Biochemist: The target is a DUF6950 domain-containing protein from Hyphomicrobiales, and the design is a 69-residue minibinder.

Target: MRETDALDDYLSEERNHPFEWSSRRNGDCQLFLAGWVERIGWPGAGLPWRNRYSNENEARILLGERGGAVSAWCDLLGPPRMGSAARRGDVGQMAVDGWHLGMICTGTMWVIRAGEGGIRFVRPRTEIIVWDVGFS

Starting design: MARRLTREERYERRRRRALRLGEKLELYSEEEAAAAAASSSSSSAKPVAASVEELMRIFGGLFGDNANQ

The predicted pose of the binder on its target:
Amino acid sequence: MRETDALDDYLSEERNHPFEWSSRRNGDCQLFLAGWVERIGWPGAGLPWRNRYSNENEARILLGERGGAVSAWCDLLGPPRMGSAARRGDVGQMAVDGWHLGMICTGTMWVIRAGEGGIRFVRPRTEIIVWDVGFS
Amino acid sequence: MARRLTREERYERRRRRALRLGEKLELYSEEEAAAAAASSSSSSAKPVAASVEELMRIFGGLFGDNANQ
């Protein structure tokens, strides 16, 4: 039987927080990932973003100045995984037309920041870009 | 100058994006996710069907309109 780990704790805390564009918390889909990696070894991952926006337009402009979500995550974590399956705790980005949805690997599924319920378990139907965060 | 989107245009963009996400993602309840984790196999997990209104609630407010994407 698997014991509760840091990701279980993080998700338990985060399910009580609905989605929000305010950058004070881990409220949007990219800051949701930032909050996670800060907990496990990247202190300050959210610093370029936190307290920098309070609505979708401001967030969109700020992310665009960094070249988009993939570029921002590469700047922080380095190059994505090559050829390996994602492991529990890894972070991912799924392309959705002109933007990316951030998600965290739970091992058997992925989890995203959601409006209702705070988080939602999902499986992507398309390929995603994955970064190793050294959790598992 | 770029024209600002009306309230209706923003709603339609969010609606379309929610539907698009529903097409690209299988959604699971917490019960299904826990069952999949316990079995170490997720091939039998059953995704939840969602209406447009439910998808918009789930994905509402997502950071989905990037200038660079």

How does the binder sit?

Structural biologist: Every structure and outcome here is computed, not measured. The binder's strand pairs with the target's edge around F121 and R123, with binder L25 and Y28 lying against the surface. Its first helix meets target V96, D97 and W99, its second reaches R15, and its third runs past F19, W21 and E116.

Biochemist: The first step mutates the binder with Y28G, L62F and A67R. What happens?

Structural biologist: Predicted binding is reduced. G28 keeps its backbone pairing with target F121, but the ring that covered M109 and F121 through R123 is gone, and the pose shifts. F62 reaches more of the target than leucine does, including C29 and W99, while R67 makes no lasting contact. The missing tyrosine probably outweighs any gain.

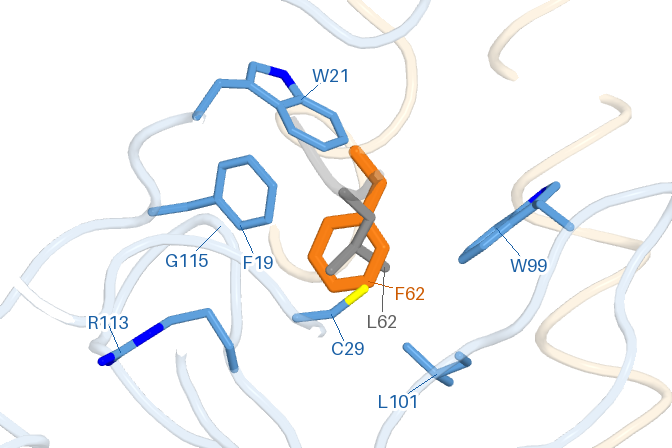
L62F near target F19, C29, W99 and L101, with the old side chain gray, the new one orange and target residues blue. Each close-up shows one of several predicted models, with close polar atoms joined by dashes; only those that persist from model to model count as bonds in the text.

Biochemist: What about E26D, G64K and D65S?

Structural biologist: Predicted binding is essentially unchanged, so the start remains the incumbent. D26 is shorter but preserves the salt bridge to target R125 and the backbone pairing with R123. K64 adds a backbone hydrogen bond to target W21, and S65 stays peripheral.

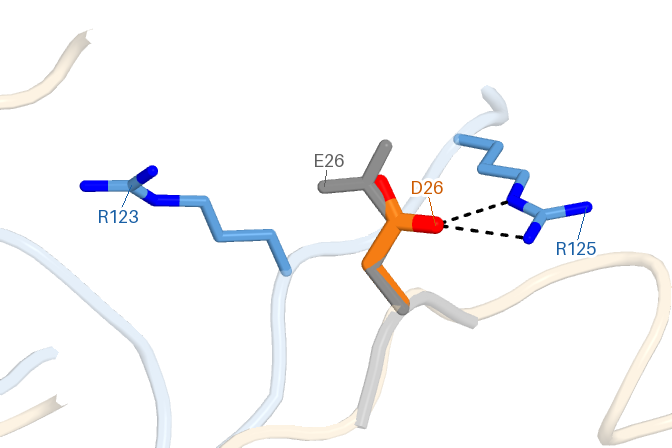
E26D beside target R123 and R125.

Biochemist: And L25P, A36V and D65G?

Structural biologist: Computed binding goes down sharply, and the binder cannot be placed reliably. In the incumbent, L25 rests on target M94, V122 and P124, while the other two positions only graze the target. Proline suits strands poorly, making it the likeliest cause.

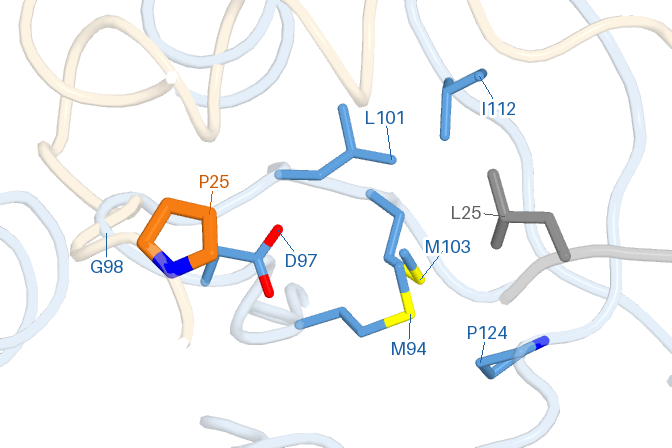
L25P overlaid on the earlier pose, near target M94, L101 and P124.

Biochemist: How do R13I, L25A and E26V fare?

Structural biologist: This variant is predicted to bind more weakly. Alanine is too short to fill the leucine's hydrophobic site, and V26 keeps the backbone pairing but cannot form a salt bridge with target R125. Either loss could matter. Position 13 stays away from the interface.

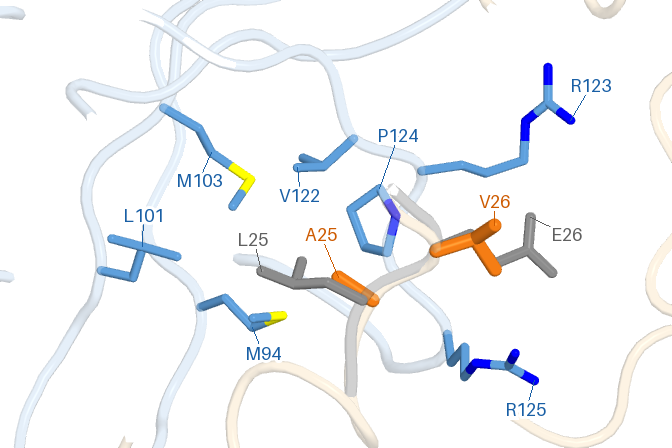
L25A and E26V with target M94, V122, R123 and R125.

Biochemist: Next come E26D, G61P and L62Y.

Structural biologist: Predicted binding is improved, and all three mutations enter the incumbent. P61 trades glycine's hydrogen bond to target W21 for packing against F19 and G115. Y62 keeps the leucine's contacts with target F19 and L101, adds C29 and W99, and hydrogen-bonds to W21 and the R113 backbone. A ring with a polar tip seems to suit this site. D26 keeps its salt bridge and appeared in a neutral step earlier, so the gain probably comes from 61, 62 or both.

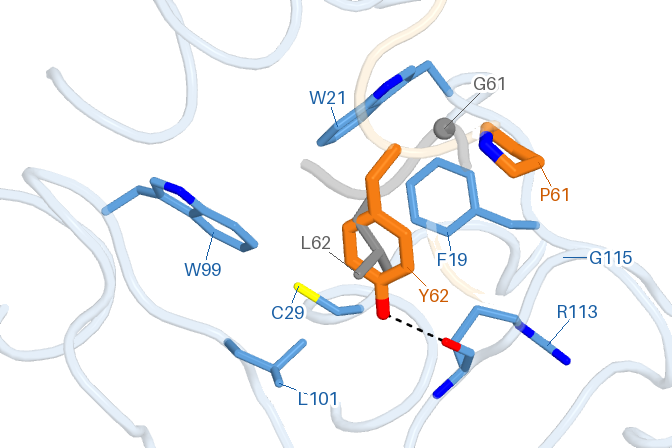
L62Y and G61P among target F19, W21, W99, R113 and G115.

Biochemist: What do R20Q, E30T and E32P do to that design?

Structural biologist: Predicted affinity is far lower, with no trustworthy pose. The mutations remove the charges that pair binder R20 with target D97 and binder E30 with target R15. They also put proline in the second helix, which may distort it. These effects cannot be separated.

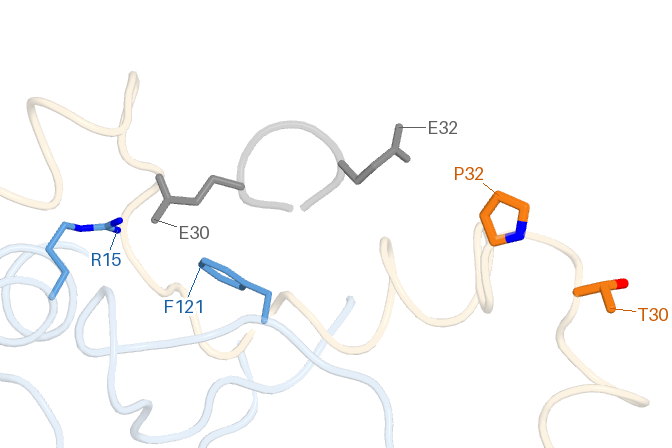
E30T and E32P superimposed on the earlier pose, with target R15 and F121.

Biochemist: Then D26Q, Y62I and N66K?

Structural biologist: Computed binding goes down. I62 still touches target F19 and W99 but loses C29, L101 and both of the tyrosine's hydrogen bonds. Neutral Q26 gives up the salt bridge to target R125, and K66 loses a hydrogen bond to target N57. All three may contribute.

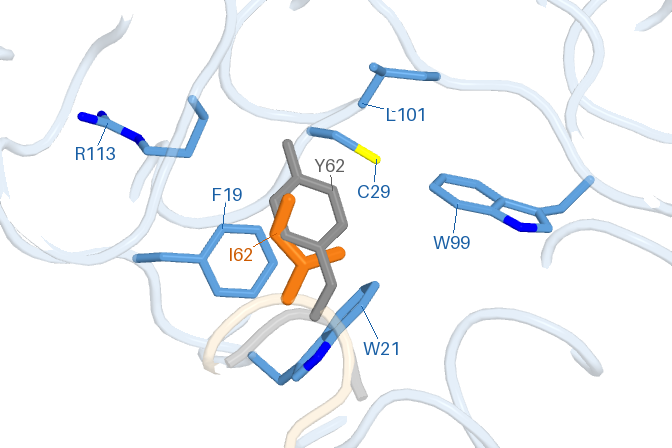
Y62I with target F19, W21, C29, W99, L101 and R113.

Biochemist: Where do G22K, A45D and E54L lead?

Structural biologist: Predicted binding is greatly reduced, and the model settles on no dependable arrangement. Leucine cannot replace E54's salt bridge to target R120. G22 and A45 hardly meet the target, though the glycine may allow a backbone shape needed at the end of the first helix.

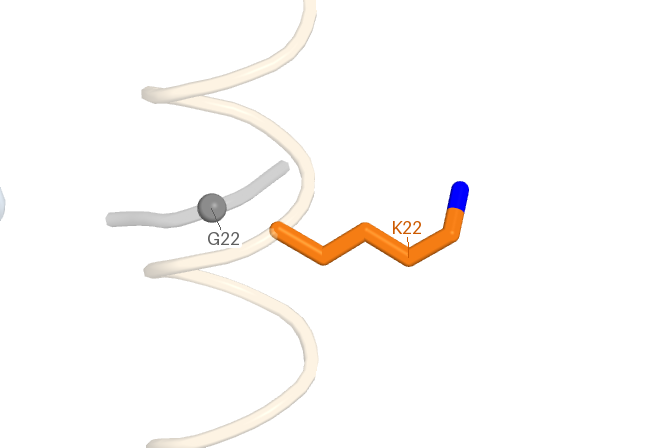
G22K laid onto the earlier pose, with no target residue near enough to draw.

Biochemist: How about R20L, G22M and Y28H?

Structural biologist: The design is predicted to bind more weakly. L20 loses the salt bridge to target D97, and M22 remains marginal. H28 retains the tyrosine's packing and its pairing with target F121, but not its hydrogen bonds to R120 and R123. The lost polar contacts are a plausible explanation.

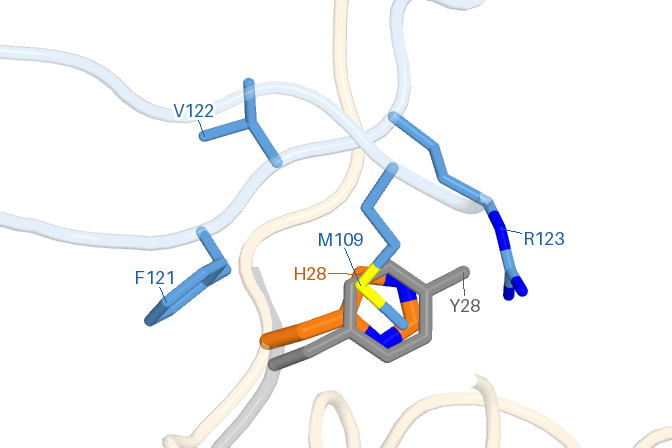
Y28H against target M109, F121, V122 and R123.

Biochemist: And R20M, A33S and E54W?

Structural biologist: Computed binding goes down steeply, leaving the pose uncertain. Neither methionine nor tryptophan can sustain the salt bridges to target D97 and R120, and serine puts a polar group where alanine sits against target F121. Losing two charge pairs together may be too costly.

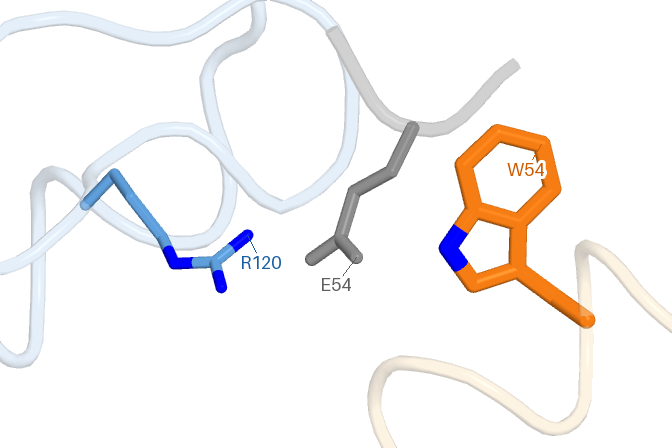
E54W placed on the earlier pose, beside target R120.

Biochemist: What comes of L25V, D26G and E32A?

Structural biologist: Predicted affinity is much lower. V25 holds on to target M94 and V122 but no longer reaches L101 or P124. G26 loses the R125 salt bridge, and the backbone pairing with target R123 passes to V25, suggesting that the strand slips. A32 gives up only a glancing contact.

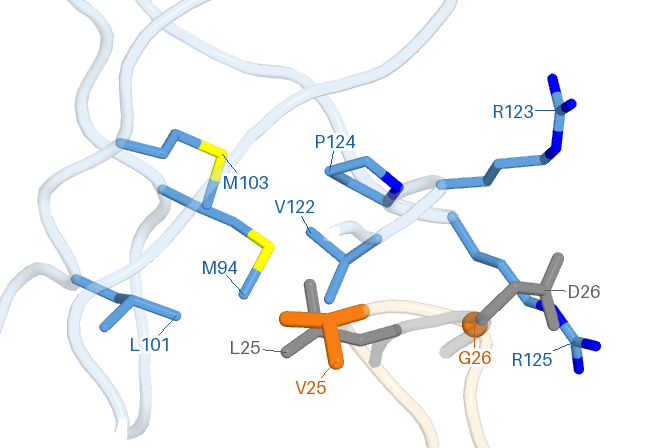
L25V and D26G near target M94, V122, R123 and R125.

Biochemist: Now take E30D, A37E and S43E.

Structural biologist: This design is predicted to bind more tightly and becomes the incumbent, with all three mutations. Where alanine only brushes target T108, E37 forms salt bridges with R2 and R88. D30 keeps the bridge to target R15 but stops packing against F121. E43 has no stable partner, although neighboring S42 gains contacts with target T108 and M109. The new charge pairs are the likeliest benefit, though nothing isolates them.

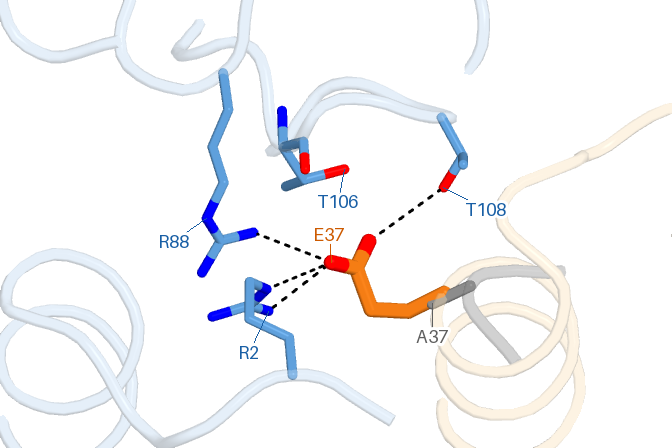
A37E with target R2, R88, T106 and T108.

Biochemist: What follows from E23A, S42A and G64K?

Structural biologist: Predicted affinity is about the same, so the incumbent stays. Position 23 binds target R125 through its backbone, which alanine can do too. A42 loses a hydrogen bond to target T108 but keeps its packing, and K64 only skims E56. Meanwhile, binder E37 exchanges target R2 for contacts with T106 and T108.

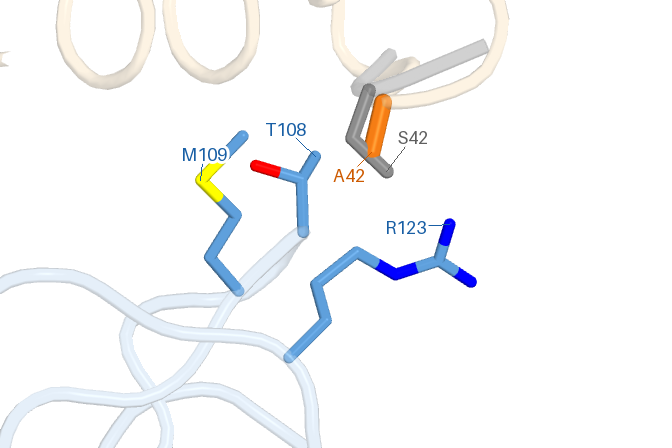
S42A beside target T108, M109 and R123.

Biochemist: And E23G, E37R and A67L?

Structural biologist: Predicted binding is effectively unchanged, and none is carried forward. G23 keeps the backbone bond, and L67 finds no steady partner. R37 lies near the like charges of target R2 and R88, yet forms salt bridges with D5 and D8. This mixed patch apparently offers partners to a long side chain of either charge.

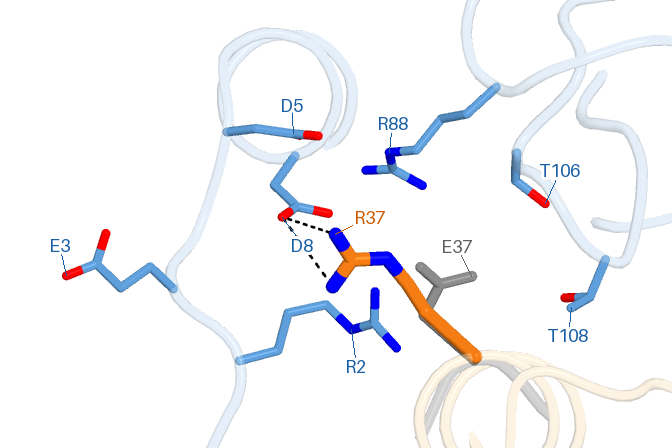
E37R among target R2, D5, D8 and R88.

Biochemist: How do L27M, R57K and P61N compare?

Structural biologist: Computed binding goes down a long way. K57 keeps its backbone pairing with target E116 but loses the salt bridge. N61 hydrogen-bonds to target G115 but gives up the proline's packing on F19, while M27 gains contact with V122. The two losses may matter, but they do not fully explain so large a drop.

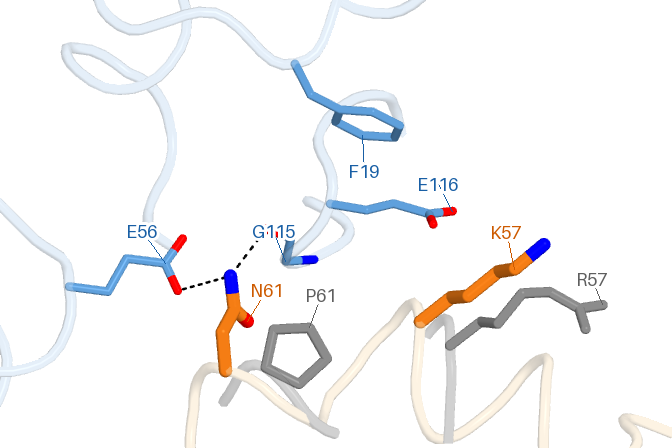
P61N and R57K with target F19, G115 and E116.

Biochemist: What about R17Y, D30Q and A67H?

Structural biologist: Predicted affinity is lower. Q30 makes a hydrogen bond to target R15 in place of a salt bridge, and binder E54 loses its bridge to target R120. Y17 only grazes the target, and H67 makes no persistent contact. Weaker charge pairing is a reasonable inference.

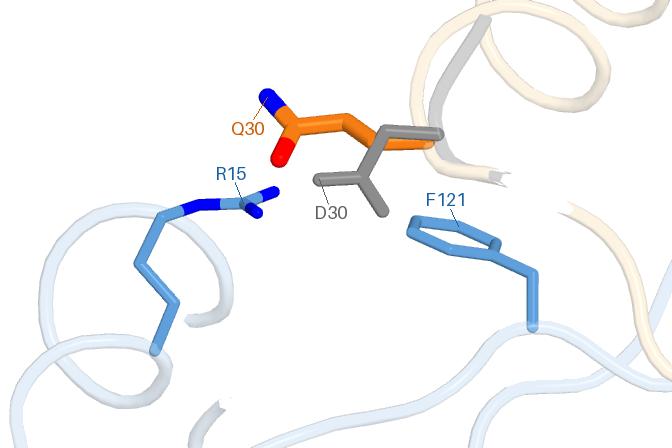
D30Q near target R15 and F121.

Biochemist: Which design comes out best overall?

Structural biologist: The incumbent carrying E26D, E30D, A37E, S43E, G61P and L62Y. Its interface is confidently modelled, and its predicted affinity is far higher than the start's.

Final design: MARRLTREERYERRRRRALRLGEKLDLYSDEEAAAAEASSSSESAKPVAASVEELMRIFGPYFGDNANQ

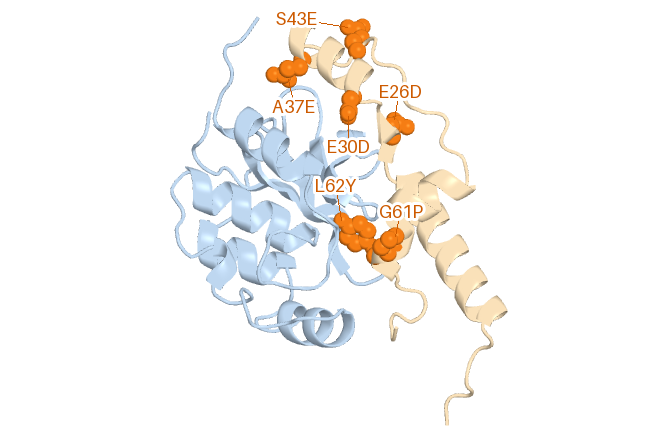
The final complex, with the target pale blue, the binder pale orange and side chains that differ from the start as orange spheres.

Biochemist: So what does this target want from a binder?

Structural biologist: The predictions favor an intact binder strand along target F121 to R125, with leucine at 25, an acid at 26 and tyrosine at 28. In the third helix, they favor proline at 61 against target F19, together with tyrosine at 62 for both packing and hydrogen bonds.

Around these they favor matched charges: binder R20 with target D97, an acid at 30 with R15, E54 with R120, and R57 with E116. Binder position 37 accommodates glutamate or arginine, and 23 and 64 appear tolerant.

They argue against shrinking the strand's side chains, putting proline at 25 or 32, and neutralizing those charge pairs. Because mutations come in groups, each single-position preference remains an inference.